The target is a rubrerythrin family protein from Oscillospiraceae.

Target sequence: MEQNNRAKEQETAEALNIQTNRPNRLYGRMMLDNLGGRNSEMSAVSLYLYNSMVAYQHKEVAGVFRQIAVQEMQHMQAFGHIALQMGENPRLWSAGSRGEMVYWSPGYNKYARETHKLISMAIKSEKAAIEKYSRQLNQIQDDGIYIALQQIILDEQSHVEILTKLYRKYSV

Starting minibinder: GVTREQIVYAYRSALELLKRAKKALKEEGLSEEEERDLRSAIGIYTKIIRHPEERAKDDPELAAALARSLREVEAQ

This is the structural model for those sequences.
């Protein structure tokens, strides 16, 4: 299992290492929002690490959360890399409602204590991300960004599968 | 750019996830929400699969690679 996970992680990282053609401000803003916005990969990484710490007495649950956090870090790198190619600075800031740049905040996350809530809230967050990224696919013409986003959607769907099975096991 | 290898990787990933989702949809004891989630996932995987298949119409090497991936996943 660990050997297969490491091989899969390397394959995913290579698949997400894309080269775009030229800067595009729409794509740049999209990538910054995916990287460090409210419903973002930084929010996901931070929350999964928190979930892993809180679930320490449930080794399987904590392990799943930690494993997912590592994959979300790869997504962060992919979005940050694309943002750089689009001419943006990937310092965890995104456009606010009035167009100003707003830094990412840990206050964007909700912090549960019970294991079943940690899992169910993670599932909801994953589904929201999939929905957001799926809508973004309709706006993307760049082949590299499109393929990277597709792979990220597939990763998020696999997270939903794993977390759903975990929830059924720990639904008390 | 994107390489053919990157396209094929996403295609194969989607095929494997599709196969698992269809198998899971046949299990007993699924809640209405679980069934809805699986059907939604199947829709997403199917859409992802179609994209490289459309590109392959103008790219014989890609078409061959996609066909190999399909055969390998079906043989599992």
């Amino acid at each position: 299992m660990e050997q297969n996970n490491r091989a899969k992680e390397q394959e995913t990282a290579e698949a997400l290492n894309i080269q775009t053609n030229r800067p595009n401000r729409l794509y740049g803003r999209m990538m910054l929002d995916n990287l460090g916005g409210r419903n973002s990969e930084m929010s996901a990484v931070s929350l999964y690490l928190y979930n892993s710490m809180v679930a320490y007495q449930h080794k399987e649950v904590a392990g799943v959360f930690r494993q997912i956090a590592v994959q979300e870090m790869q997504h962060m790198q992919a979005f940050g890399h694309i943002a750089l190619q689009m001419g943006e600075n990937p310092r965890l800031w995104s456009a606010g409602s009035r167009g100003e740049m707003v830094y990412w905040s840990p206050g964007y996350n909700k912090y549960a204590r019970e294991t079943h809530k940690l899992i169910s809230m993670a599932i909801k967050s994953e589904k929201a991300a999939i929905e957001k990224y799926s809508r973004q696919l309709n706006q993307i013409q760049d082949d590299g960004i499109y393929i990277a986003l597709q792979q990220i959607i597939l990763d998020e769907q696999s997270h939903v599968e794993i977390l759903t099975k975990l929830y059924r096991k720990y639904s008390v | 750019g994107v390489t053919r290898e990157q396209i094929v990787y996403a295609y194969r990933s989607a095929l494997e996830l599709l196969k698992r989702a269809k198998k899971a949809l046949k299990e007993e004891g699924l809640s209405e929400e679980e069934e809805r989630d699986l059907r939604s996932a199947i829709g997403i995987y199917t859409k992802i699969i179609r994209h490289p298949e459309e590109r392959a119409k103008d790219d014989p090497e890609l078409a061959a690679a996609l066909a190999r991936s399909l055969r390998e996943v079906e043989a599992q």

All structures and outcomes here were computationally predicted, and none was confirmed by experiment.

## Variant 1

Q6V+L17F+I48F changed three binder residues. Q6 had hydrogen-bonded to the backbone of target E14 and N17, L17 touched target L154, and I48 touched target Q150 and L154. At first look, the mutations seemed to hurt predicted binding. Both phenylalanines found contacts, but binder A14 lost target L154. Valine cannot make glutamine's hydrogen bonds, which may have contributed.

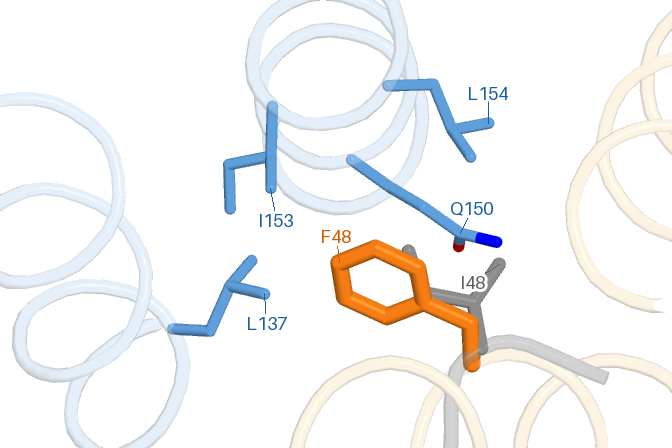
I48F beside target L137, Q150, I153 and L154, with the old side chain gray, the new orange and target residues blue. Dashes in these pictures mark polar contacts in a single prediction; a bond that most other predictions lack is treated as absent in the text.

## Variant 2

In Y9R+I44T, Y9 had touched target E11, A15 and Q151 and hydrogen-bonded to T12, while I44 was peripheral. Compared with the incumbent, still the starting design, predicted affinity fell. R9 formed a salt bridge with target E14, perhaps a poor exchange for the ring's broader contacts.

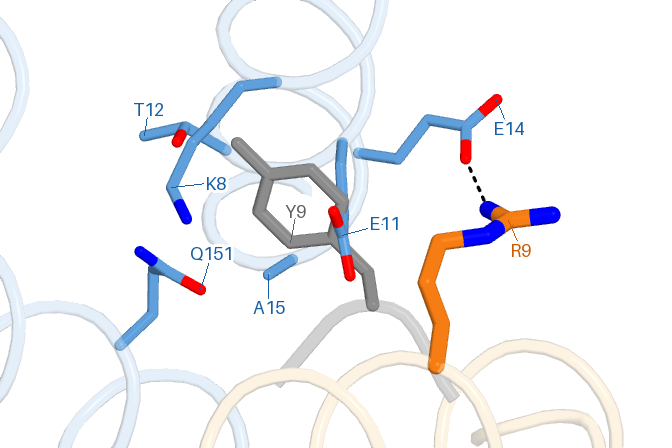
Y9R beside target E11, T12, E14, A15 and Q151.

## Variant 3

A10E+L30Q replaced residues that grazed target Q151 and L154 (A10) and R168 (L30). With both mutations present, the binder's hold was expected to loosen greatly. E10 hydrogen-bonded to target Q150 and touched I147, but the binder shifted. Burying a charge there may have been costly.

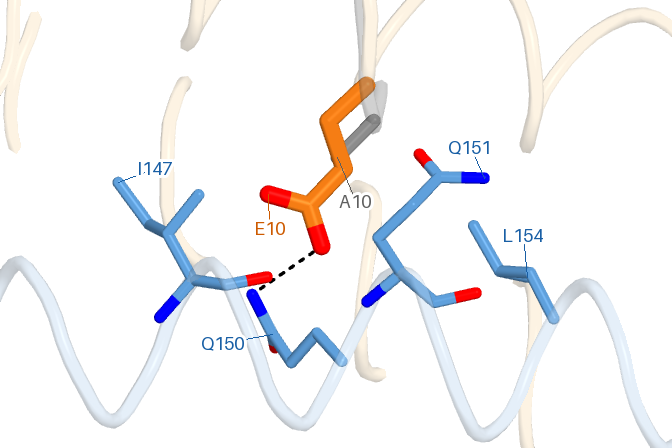
A10E beside target I147, Q150, Q151 and L154.

## Variant 4

R36A+Q76M altered two residues without stable target contacts. The result was a tighter predicted binder, which became the incumbent. Neither new residue engaged the target, so the contacts do not explain the gain.

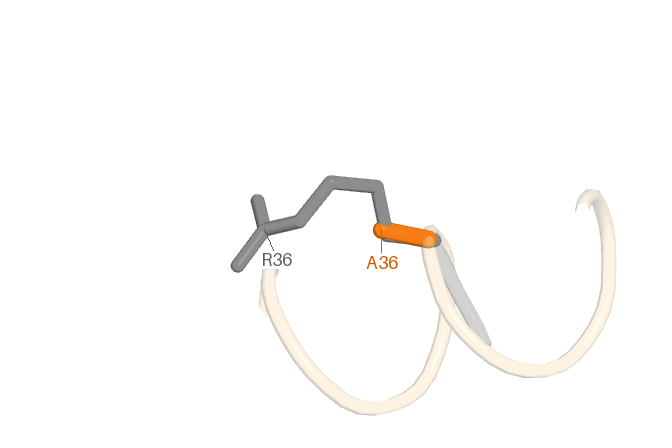
R36A, with no target residue close enough to draw.

## Variant 5

In L17M+H51S, L17 had rested against target L154 and S158, and H51 against target Y146. This variant was predicted to bind about as well as the incumbent, which stayed. M17 added target Q157 while S51 largely released Y146, so the effects may have been small or offsetting.

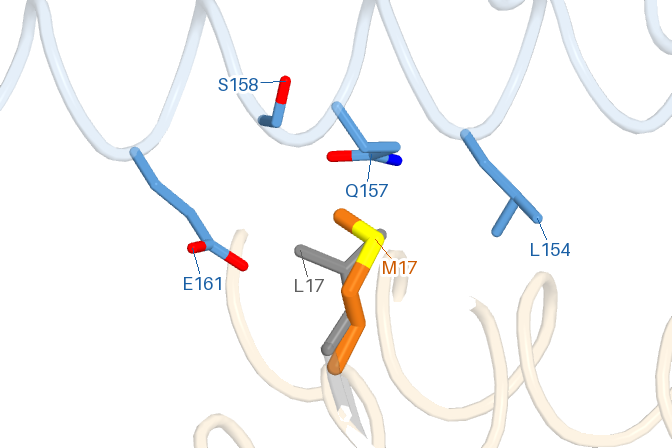
L17M beside target L154, Q157, S158 and E161.

## Variant 6

E28D+K47E changed a loop residue and a second-helix residue, neither in lasting contact with the target. The pair looked binding-neutral in the prediction and was not kept. Both replacements stayed off the interface, probably explaining why even a charge reversal was tolerated.

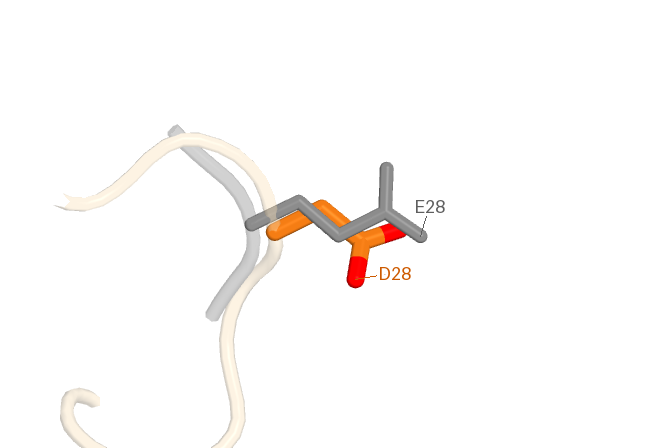
E28D, with no target residue within drawing range.

## Variant 7

D37N+R55L replaced the binder's salt-bridge partners for target K127 and D143, respectively. Relative to the incumbent, modelled affinity dropped sharply. Both bridges vanished, the binder moved, and its Q6 and Y9 lost hydrogen bonds. The charge pairs may help position the whole binder.

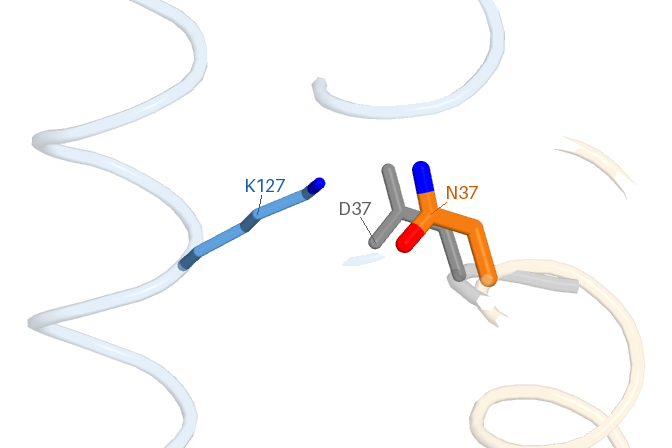
D37N beside target K127.

## Variant 8

In Q6N+L17I+Y45H, Q6 had bonded to the backbone of target N17, while L17 and Y45 flanked target L154. Given these mutations, the predicted grip loosened greatly. The shorter N6 lost its hydrogen bond, H45 lost target Q157 as I17 gained it, and binder G1 released target Q19. Reduced side-chain reach may have contributed.

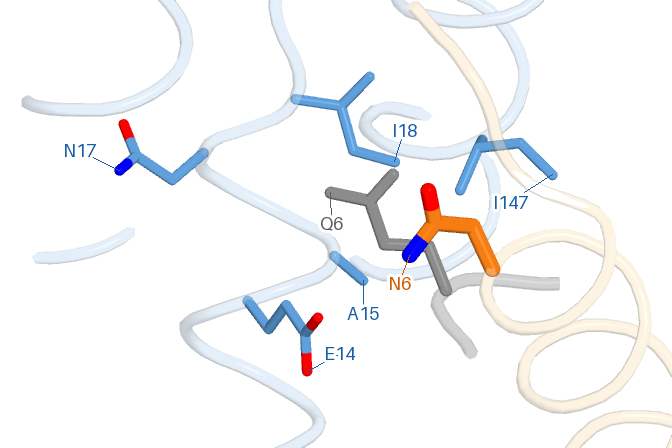
Q6N beside target E14, A15, N17, I18 and I147.

## Variant 9

Next came E28Y+Y45W+I48Y. E28 had no regular partner, whereas Y45 touched target L154 and Q157, and I48 target Q150 and L154. The result was a far looser predicted binder than the incumbent. It could not be placed reliably, so crowding by the larger rings is only a guess.

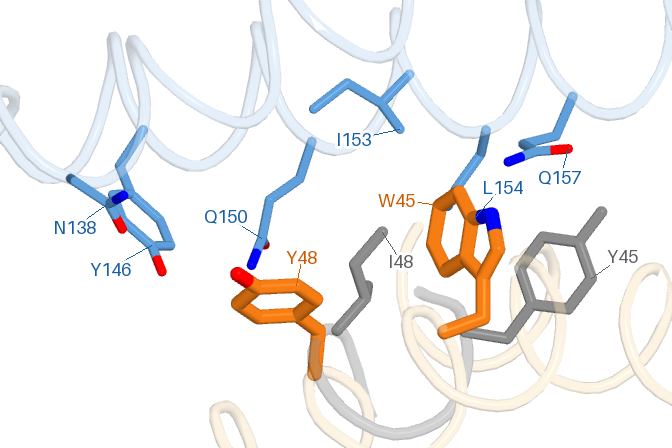
Y45W+I48Y laid onto the incumbent's pose, near target Q150, I153, L154 and Q157.

## Variant 10

In A10M+H51S, A10 had scarcely reached target Q151 and L154, and H51 lay against target Y146. This variant was predicted to bind far more avidly and became the incumbent. M10 nestled against target Q150, Q151 and L154, while S51 made only glancing contact. Since H51S had appeared in a neutral variant, better filling at position 10 is the likelier explanation.

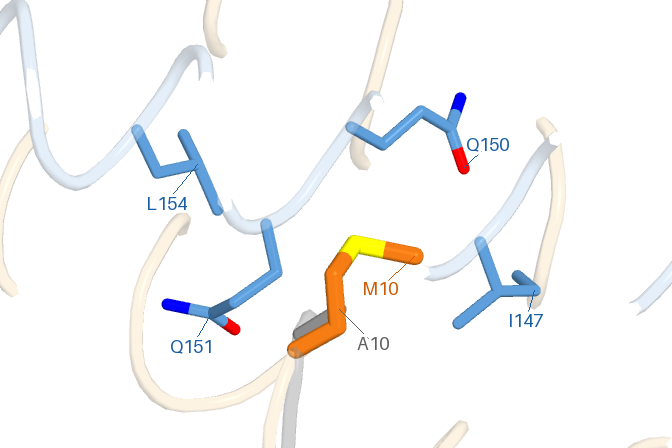
A10M beside target I147, Q150, Q151 and L154.

## Variant 11

Q6L+R20N replaced a glutamine bonded to the backbone of target E14 and N17 and an arginine paired with target E161. The prediction suggested severe harm to binding. Neither replacement held a contact, and either lost polar anchor could account for the drop.

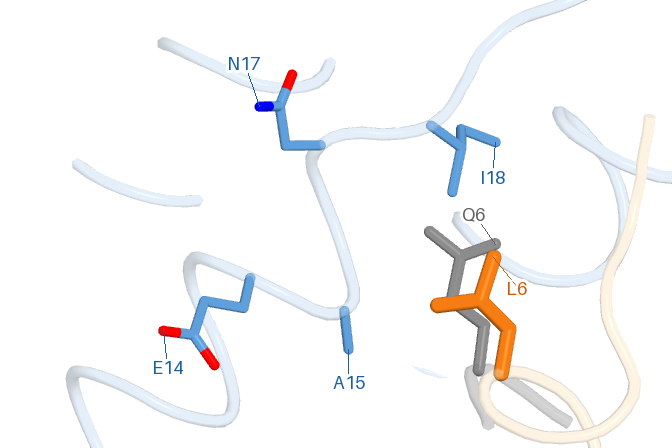
Q6L beside target E14, A15, N17 and I18.

## Variant 12

M10N+L17S+I48Q put polar side chains at three binder positions touching target L154. Against the incumbent, the variant showed a large loss of computed affinity. N10 hydrogen-bonded to target Q151 and Q48 to the backbone of target Q150, while S17 nearly lost contact. The new bonds apparently could not repay the lost hydrophobic packing.

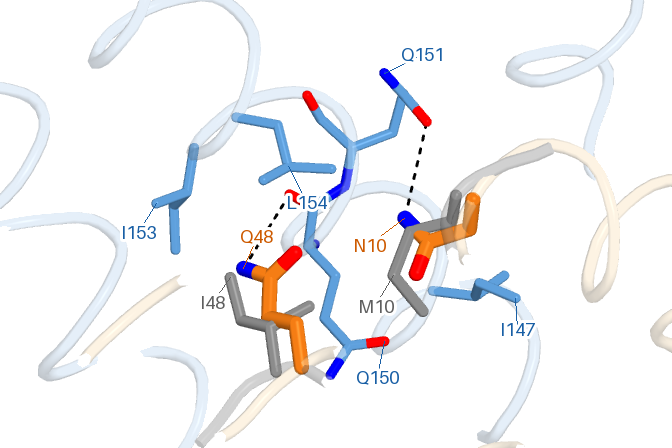
M10N+I48Q beside target I147, Q150, Q151, I153 and L154.

## Variant 13

In A14Q+L30I+R55W, A14 had touched target L154, L30 skimmed target R168, and R55 bridged to target D143. With these in place, the hold was expected to weaken greatly. W55 lay across target D143, Y146 and I147 without the salt bridge, Q14 still met target L154, and the binder shifted. Lost charge or added bulk could be responsible.

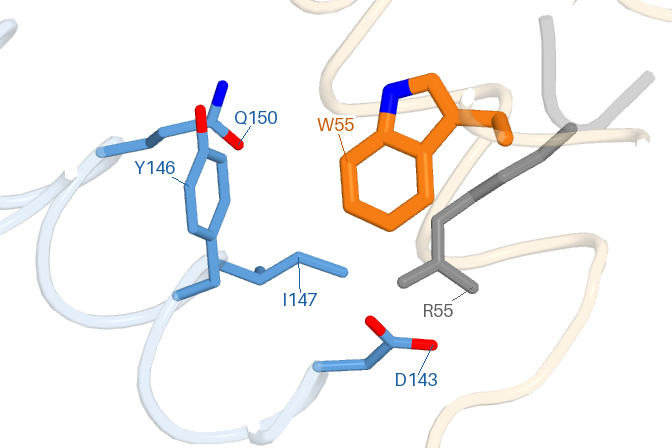
R55W beside target D143, Y146, I147 and Q150.

## Variant 14

In M10V+S13M+P52L, M10 had contacted target Q150, Q151 and L154, S13 only brushed the latter two, and P52 had no stable partner. The resulting binder was predicted to be tighter and became the incumbent. V10 kept target Q150 and Q151, M13 covered target L154 and D155, and L52 stayed marginal. Binder S51 gained a hydrogen bond to target Q150, though Q6 lost its bond to target N17. Sharing the packing across a helical turn may have helped, but no mutation was isolated.

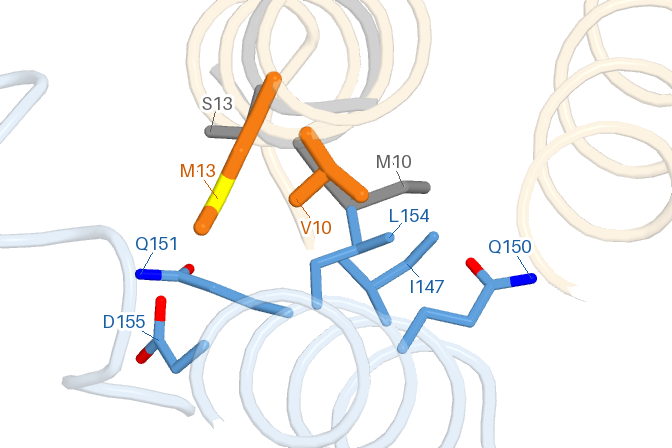
M10V+S13M beside target I147, Q150, Q151, L154 and D155.

## Variant 15

In R20A+S51W, R20 had paired with target E161 and S51 had hydrogen-bonded to target Q150. The variant was expected to bind far less avidly than the incumbent. Both interactions disappeared, and W51's new contacts with target D143, Y146 and I147 apparently could not compensate.

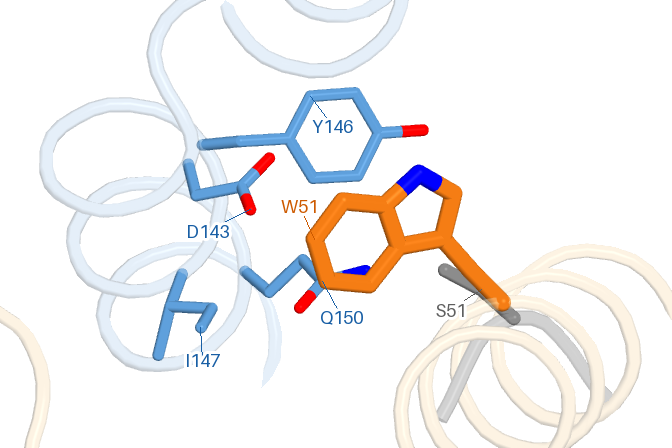
S51W beside target D143, Y146, I147 and Q150.

## Variant 16

R20K+E34P changed the salt-bridge partners of target E161 and R168, respectively. On a quick reading, predicted binding suffered. Both bridges faded to glancing contacts. Lysine keeps the charge but may lack arginine's reach, while proline has no charge to offer.

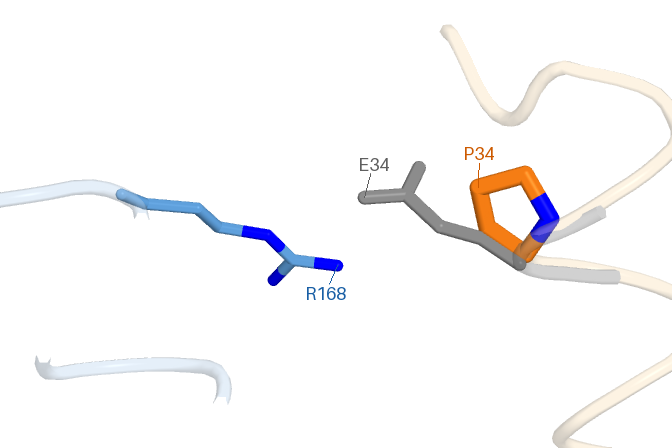
E34P near target R168, with the old binder laid onto the new pose.

## Variant 17

In A14M+E27D+E34D, A14 had sat against target L154, and both glutamates bridged to target R168. Compared with the incumbent, predicted affinity fell steeply. No dependable binding geometry emerged, so contacts cannot say whether the bulkier methionine or the shorter acids mattered.

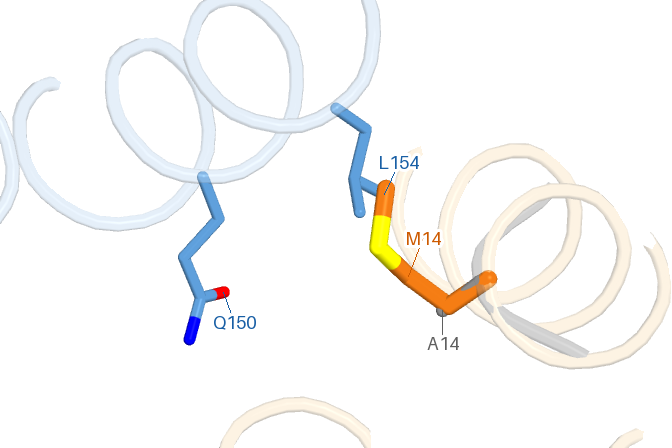
A14M laid onto the incumbent's pose, near target Q150 and L154.

## What the predictions favor

The best design was variant 14, carrying A10V+S13M+R36A+H51S+P52L+Q76M relative to the start. It had a confidently modelled interface and far better predicted binding than the starting design.

Final sequence: GVTREQIVYVYRMALELLKRAKKALKEEGLSEEEEADLRSAIGIYTKIIRSLEERAKDDPELAAALARSLREVEAM

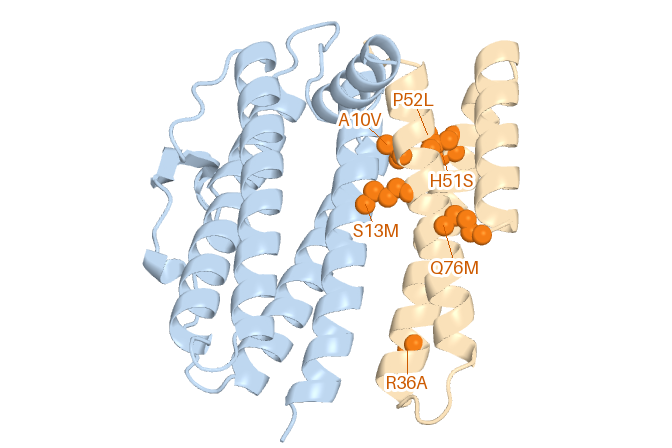
The final complex, with the target pale blue, the binder pale orange and side chains that differ from the start as orange spheres.

The predictions favored a mostly hydrophobic cover over target Q150, Q151 and L154, supplied by binder V10, M13, A14, L17, Y45 and I48. Position 10 suited methionine or valine, and position 17 appeared to tolerate methionine. Around this patch they favored specific polar partners: binder G1 and Q6 bonding to the target backbone, S51 to target Q150, and salt bridges from R20 to target E161, R55 to target D143, E33 and D37 to target K127, and E27 and E34 to target R168.

Because mutations came in groups, the cautions are inferences. The predictions favored keeping tyrosine at binder position 9 and avoiding polar residues at 10, larger residues at 14, aromatic rings at 48, and replacements of Q6, Y45 or the salt-bridging side chains, even chemically similar ones.